Q: The target is a DUF985 domain-containing protein from Prochlorococcus: MNPNQKNIEIIKHFNLSPHPEGGWFREIVRSKSSLIREDGQSRNFITGIYYLLDRDAKSAWHRVKNADEIWIYLRGDPLQLWCLDNDNKLIRNLILDSNNPVEMIPSGYWQAAKSRGEFTLVSCCVGPGFDFKDFELLRNTNHTSRLDKAINDLI

The starting minibinder is: MKELNEKDKKELLALYYIREAAKKGMHASDDDEEFEKYAKLQLEAFKLIMKYFNEYVNVTEEEVKKLMQ

Predicted structure:
């Protein structure tokens, strides 16, 4: 199914682009100050995006290495959020909405999400600041051979 | 991992410019079919860019942005 006109208007209004994990995003904040991580890489202190999931989109299983991520509900239908630890044990399965608007995903843990309705708009903030060099999709790793594909079909 | 040479650097920059042009086309589109075409082009260009992050030791998004200025 294609995005409906309302969701296209939201995508254009927030100047969003398709994300490699699924959904639509734009970076909205980036700290000017930087730090040096334990691995010697330089990153800004914090970054944040707008992130939109419509009915047909998913946030496929992905992780951000060397940084924590906070999801902040902004508007729309509730969002389902999942998290796996390094042993693929489910440690989060919760709903983000106006009553429970904030959740953190620890560094290096796999995460996935889906809107429970027509759309969900969130902000995702990452510290130390995000770079796609730290980004990994589960489908692009040999870890998929070890997953129970019945868990979410979000690969 | 490979080191980024001048040819690969030019290819990477071309992908970023294609992605930027596709974004502009998407936002200027008049109908859903045109929107989806540019969205797909934008995403496919980004997927190729992601390969550079995975395959090359000295590529980060910050470094590429500096080259585009």

A: The structures and binding effects that follow, however plausible, are computed rather than measured.

Q: What is the expected effect of the binder mutation F53I?

A: Phe53 rests against target Phe132 and hydrogen-bonds through its backbone to Lys133. Essentially no effect is expected, so the start remains the running best. Ile53 only grazes target Lys133, suggesting the ring is dispensable.

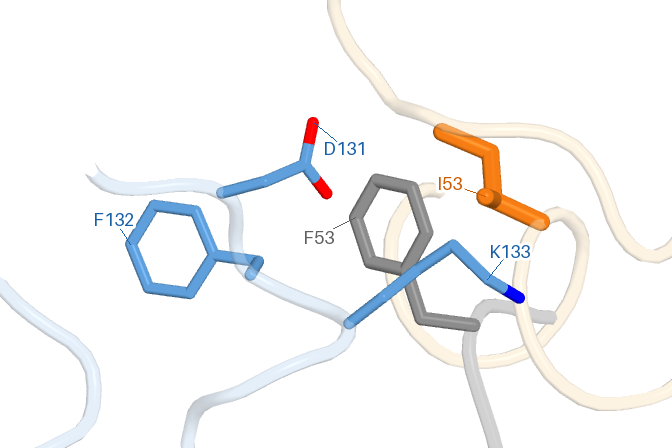
F53I beside target Asp131, Phe132 and Lys133, with the old side chain gray, the new orange and target residues blue. Dashes in these pictures mark polar contacts in a single prediction; the discussion ignores those that don't recur across predictions.

Q: Rate F53Y, at that same contact: helps, hurts or neutral?

A: Neutral, as modelled, so it is not kept. Tyr53 preserves the packing and backbone bond, and its hydroxyl apparently adds little.

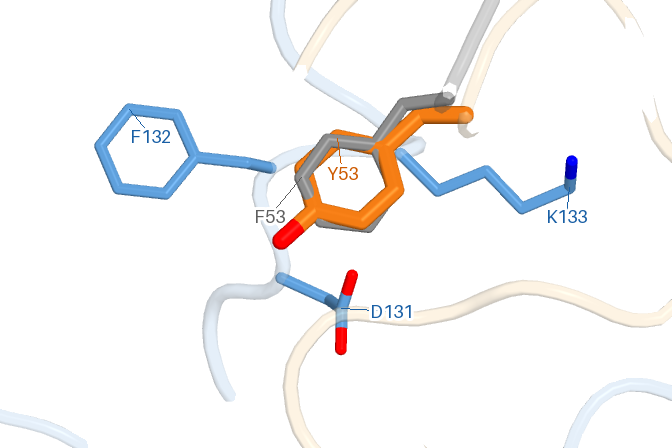
F53Y beside target Asp131, Phe132 and Lys133.

Q: What happens with E36I, Y56F and T60V?

A: Glu36 hydrogen-bonds to target Asn2, Tyr56's backbone bonds to target Lys133, and Thr60 skims the surface. Predicted binding drops sharply. No reliable pose emerges, leaving the cause unclear.

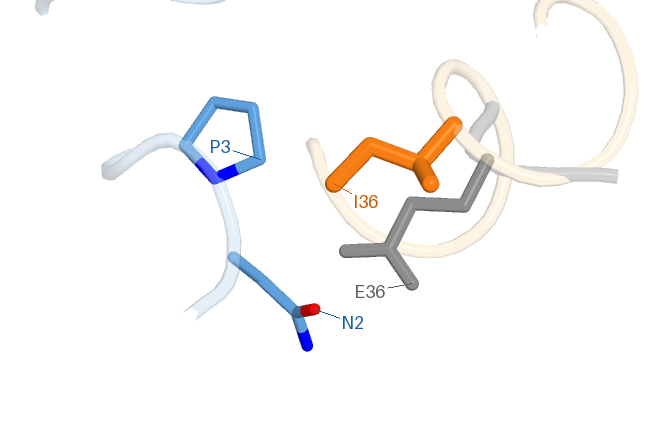
E36I near target Asn2 and Pro3.

Q: What should I expect from F35I, Q42V and F46V?

A: All lie in helix 2. Phe35 nestles among target Ile8, Ile11, Lys12 and Trp24; Gln42 meets target Ser17 and Pro18; Phe46 touches target Pro20 and Phe132. Expect greatly diminished binding, with no dependable pose. Smaller, beta-branched side chains may sacrifice both packing and helix stability.

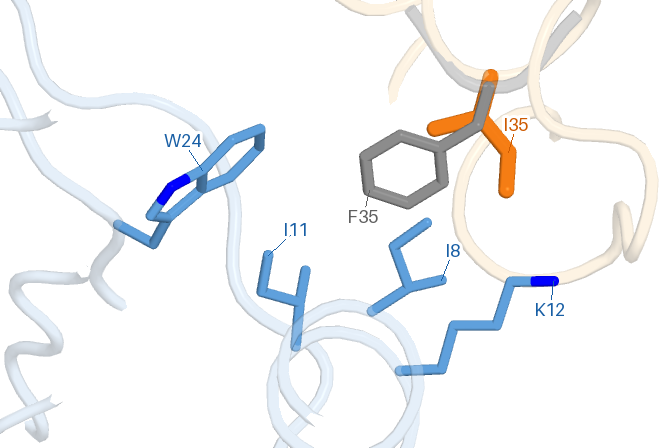
F35I with target Ile8, Ile11, Lys12 and Trp24.

Q: Do F35L and A39R help or hurt?

A: Phe35 and Ala39 both touch target Trp24. The pair is predicted to hurt. Arg39 reaches target Pro18 and Trp24, but Leu35 holds no lasting contact, so the missing ring probably matters.

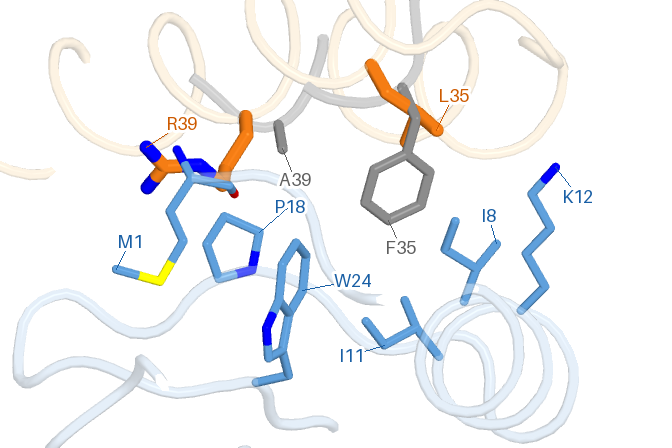
F35L and A39R with target Ile8, Pro18 and Trp24.

Q: If I introduce E36K and V59A, what happens?

A: Glu36 bonds to target Asn2, while Val59, in a loop, brushes target Lys133. Computed binding increases, making this the running best. Lys36 has no stable partner here, and Ala59 still only brushes the target. Binder Glu61 no longer sits close to the like charge of target Asp131, which may help, but neither mutation can be credited alone.

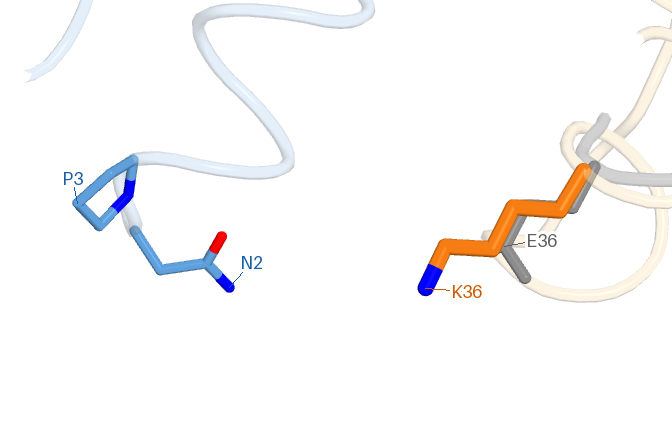
E36K near target Asn2 and Pro3.

Q: What is the expected effect of adding A14R, D32V and F46Y?

A: Ala14 has no regular target contact, Asp32 leans on target Ile8, and Phe46 on target Pro20 and Phe132. They are expected to enhance binding, and all three carry forward. Arg14 stays unengaged, Val32 meets target Ile8, and Tyr46 meets target Pro20 and Phe25. Valine plausibly suits a nonpolar neighbor better than aspartate does, and the new aromatic pairing may contribute.

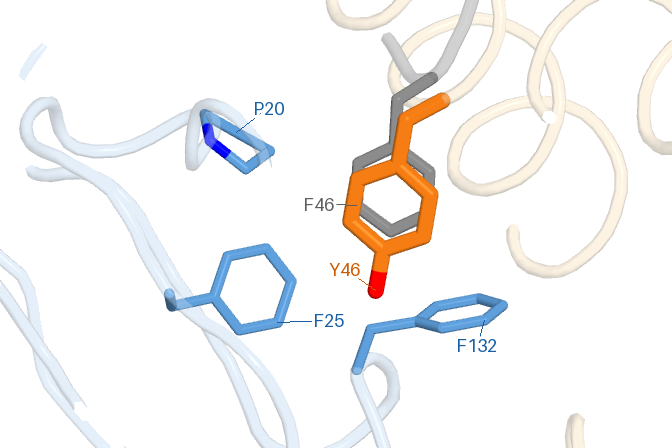
F46Y with target Pro20, Phe25 and Phe132.

Q: How do Y46N, E61P and E62P rate?

A: Tyr46 lies against target Pro20 and Phe25. In helix 3, Glu61 contacts target Asp131 and Phe132, and Glu62 forms a salt bridge with target Arg30. The set hurts, by prediction. Asn46 hardly reaches target Pro20, and neither proline keeps a contact. Lost packing, the lost salt bridge or a distorted helix could be responsible.

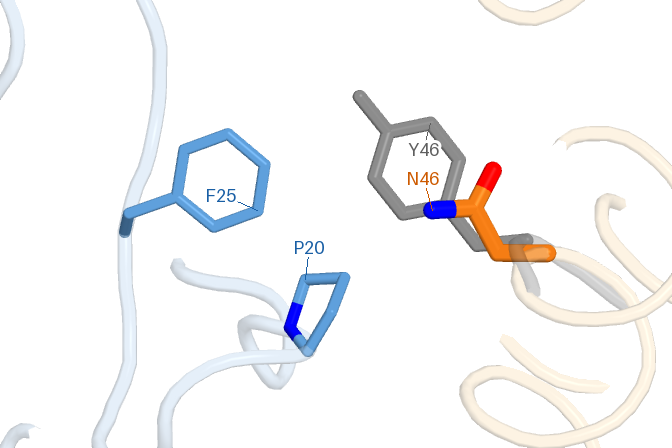
Y46N beside target Pro20 and Phe25.

Q: What happens to binding with S29Q, F35W and A39V?

A: Ser29's backbone bonds to target Lys12, while Phe35 and Ala39 cover the patch around target Trp24. Modelled binding decreases. Gln29 keeps the bond and Val39 adds target Pro18, but Trp35 loses target Pro3 and Lys12, and binder Val32 leaves target Ile8. The extra bulk may fit poorly.

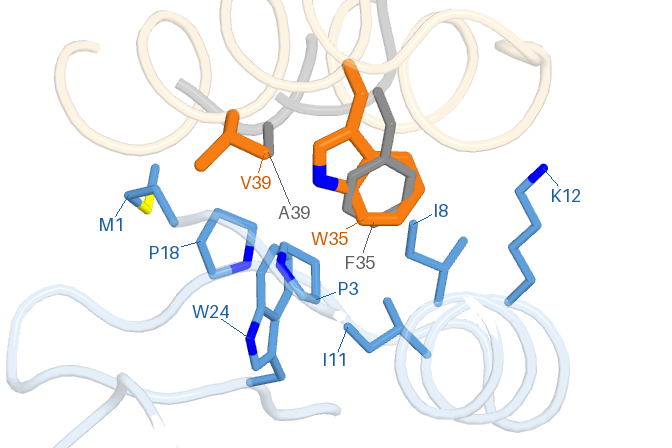
F35W and A39V with target Ile8, Ile11, Pro18 and Trp24.

Q: What effect should Q42R and A59G have?

A: Gln42 hydrogen-bonds to target Ser17, and Ala59's backbone now bonds to target Lys133. They are expected to diminish binding. Arg42 retains the packing, but both bonds vanish, as does binder Lys23's hold on target Asn15. Arginine may be too long, or glycine may loosen the loop.

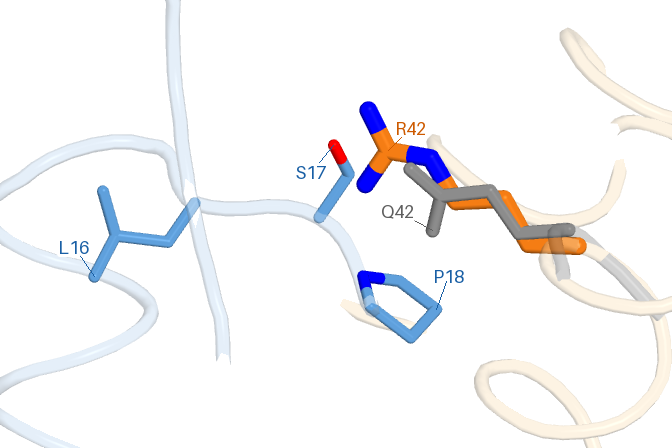
Q42R beside target Leu16, Ser17 and Pro18.

Q: Rate Y46W, T60V and E61D.

A: Tyr46 covers target Pro20 and Phe25, while Thr60 and Glu61 both engage target Asp131. These hurt badly in the prediction. Without a trustworthy pose, the contacts cannot say why.

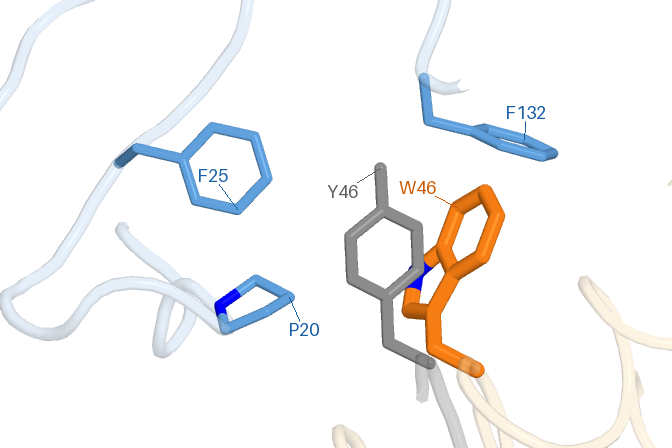
Y46W with target Pro20, Phe25 and Phe132.

Q: Suppose I introduce R19F, K23T and K40I?

A: Lys23, in helix 1, bonds to the backbone of target Asn15; Arg19 and Lys40 touch the target only lightly. Predicted binding falls steeply, and no convincing pose remains. Removing three positive charges might contribute, but that is speculation.

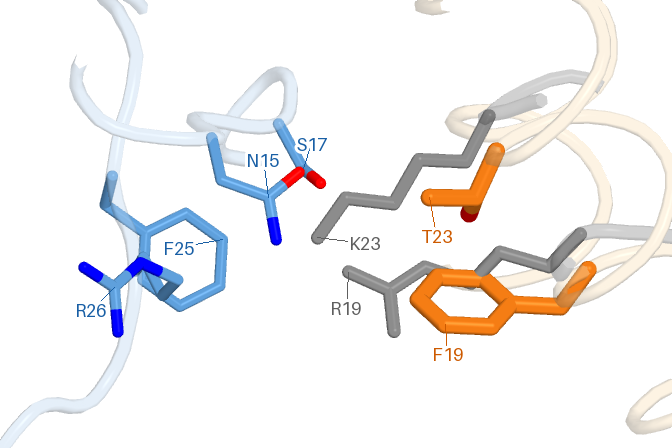
K23T and R19F near target Asn15, Ser17 and Phe25.

Q: What is expected of R19M with F53L?

A: Arg19 grazes target Ser17 and Phe25, and Phe53 rests on target Phe132. Little effect is expected, so the running best stands. Met19 loses contact and Leu53 just brushes target Lys133, again suggesting that this ring is optional.

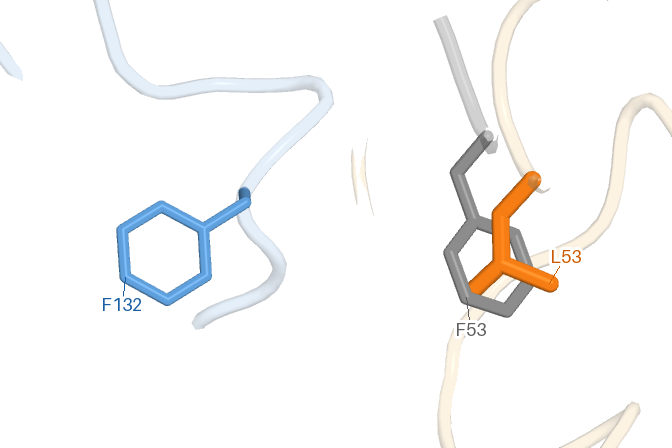
F53L beside target Phe132.

Q: Q42S alone: helps, hurts or neutral?

A: Gln42 bonds to target Ser17 and lies against Pro18. The mutation is predicted to help and joins the running best. Ser42 touches only target Pro18, binder Lys23 shifts from target Asn15 to Ser17, and binder Lys47 gains target Pro20. A small residue may let its neighbors settle better, outweighing the lost hydrogen bonds.

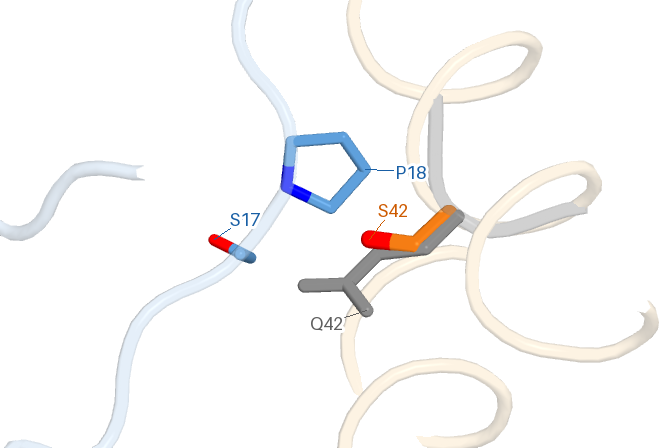
Q42S beside target Ser17 and Pro18.

Q: What happens with K36Y, S42Y and E55D?

A: Lys36 now bonds to target Asn2, Ser42 touches target Pro18, and Glu55 has no steady partner. Computed binding decreases greatly. Tyr36 reaches target Ile8 and Trp24, Tyr42 adds target Ser17, and Asp55 stays unengaged. However, binder Lys23, Phe35 and Leu43 lose contacts, so the rings may wedge the surfaces apart.

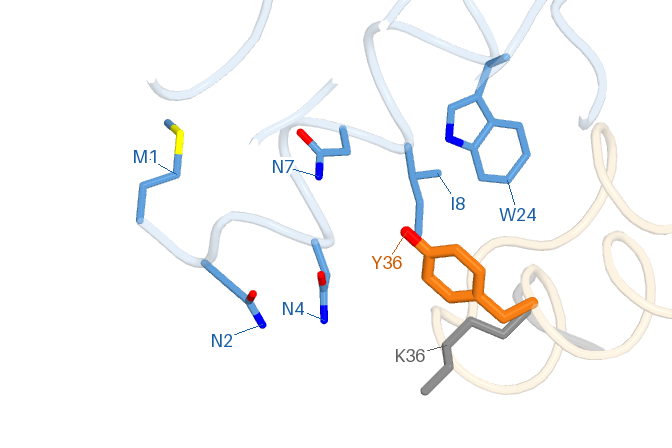
K36Y near target Asn2, Ile8 and Trp24.

Q: What is the expected effect of M26Q and F35L?

A: Met26 lies on target Ser17 and Pro18, and Phe35 spans target Pro3, Ile8, Ile11, Lys12 and Trp24. Expect much weaker binding. Gln26 bonds to the backbone of target Leu16, while Leu35 scarcely reaches target Ile8 and Trp24. A polar bond probably cannot repay so much lost packing.

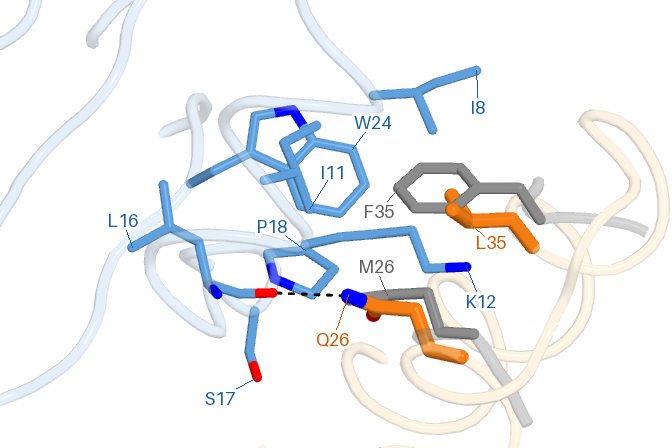
M26Q and F35L with target Ile8, Leu16, Pro18 and Trp24.

Q: Which design is best overall?

A: The one carrying A14R, D32V, E36K, Q42S, F46Y and V59A, predicted to bind far better than the start: MKELNEKDKKELLRLYYIREAAKKGMHASDDVEEFKKYAKLSLEAYKLIMKYFNEYVNATEEEVKKLMQ

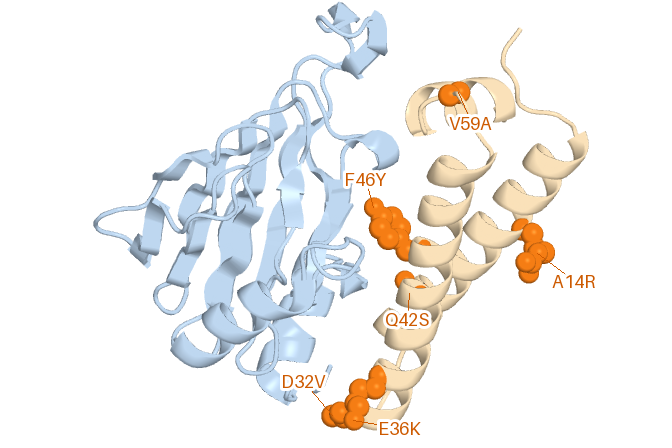
The final complex, with the target pale blue, the binder pale orange and the changed side chains as orange spheres.

Q: What does this target want from a binder?

A: The predictions favor a largely nonpolar face on helix 2: Phe35 against target Ile8, Ile11 and Trp24, Tyr46 against target Pro20, Phe25 and Phe132, and a small serine at 42 beside target Pro18. Of the retained mutations, only Q42S is tested alone; nonpolar Val32 and positive Lys36 arrive in groups. Binder Met26, Leu43 and Met50 extend the packing, while His27 and Glu62 supply polar links to target Asn15 and Arg30, respectively. Binder position 53 tolerates aromatic or aliphatic side chains.

The predictions disfavor replacing Phe35, putting bulky residues at 42, giving up the six-membered ring at 46 for valine, asparagine or tryptophan, and adding prolines to helix 3, though each warning rests on combined mutations.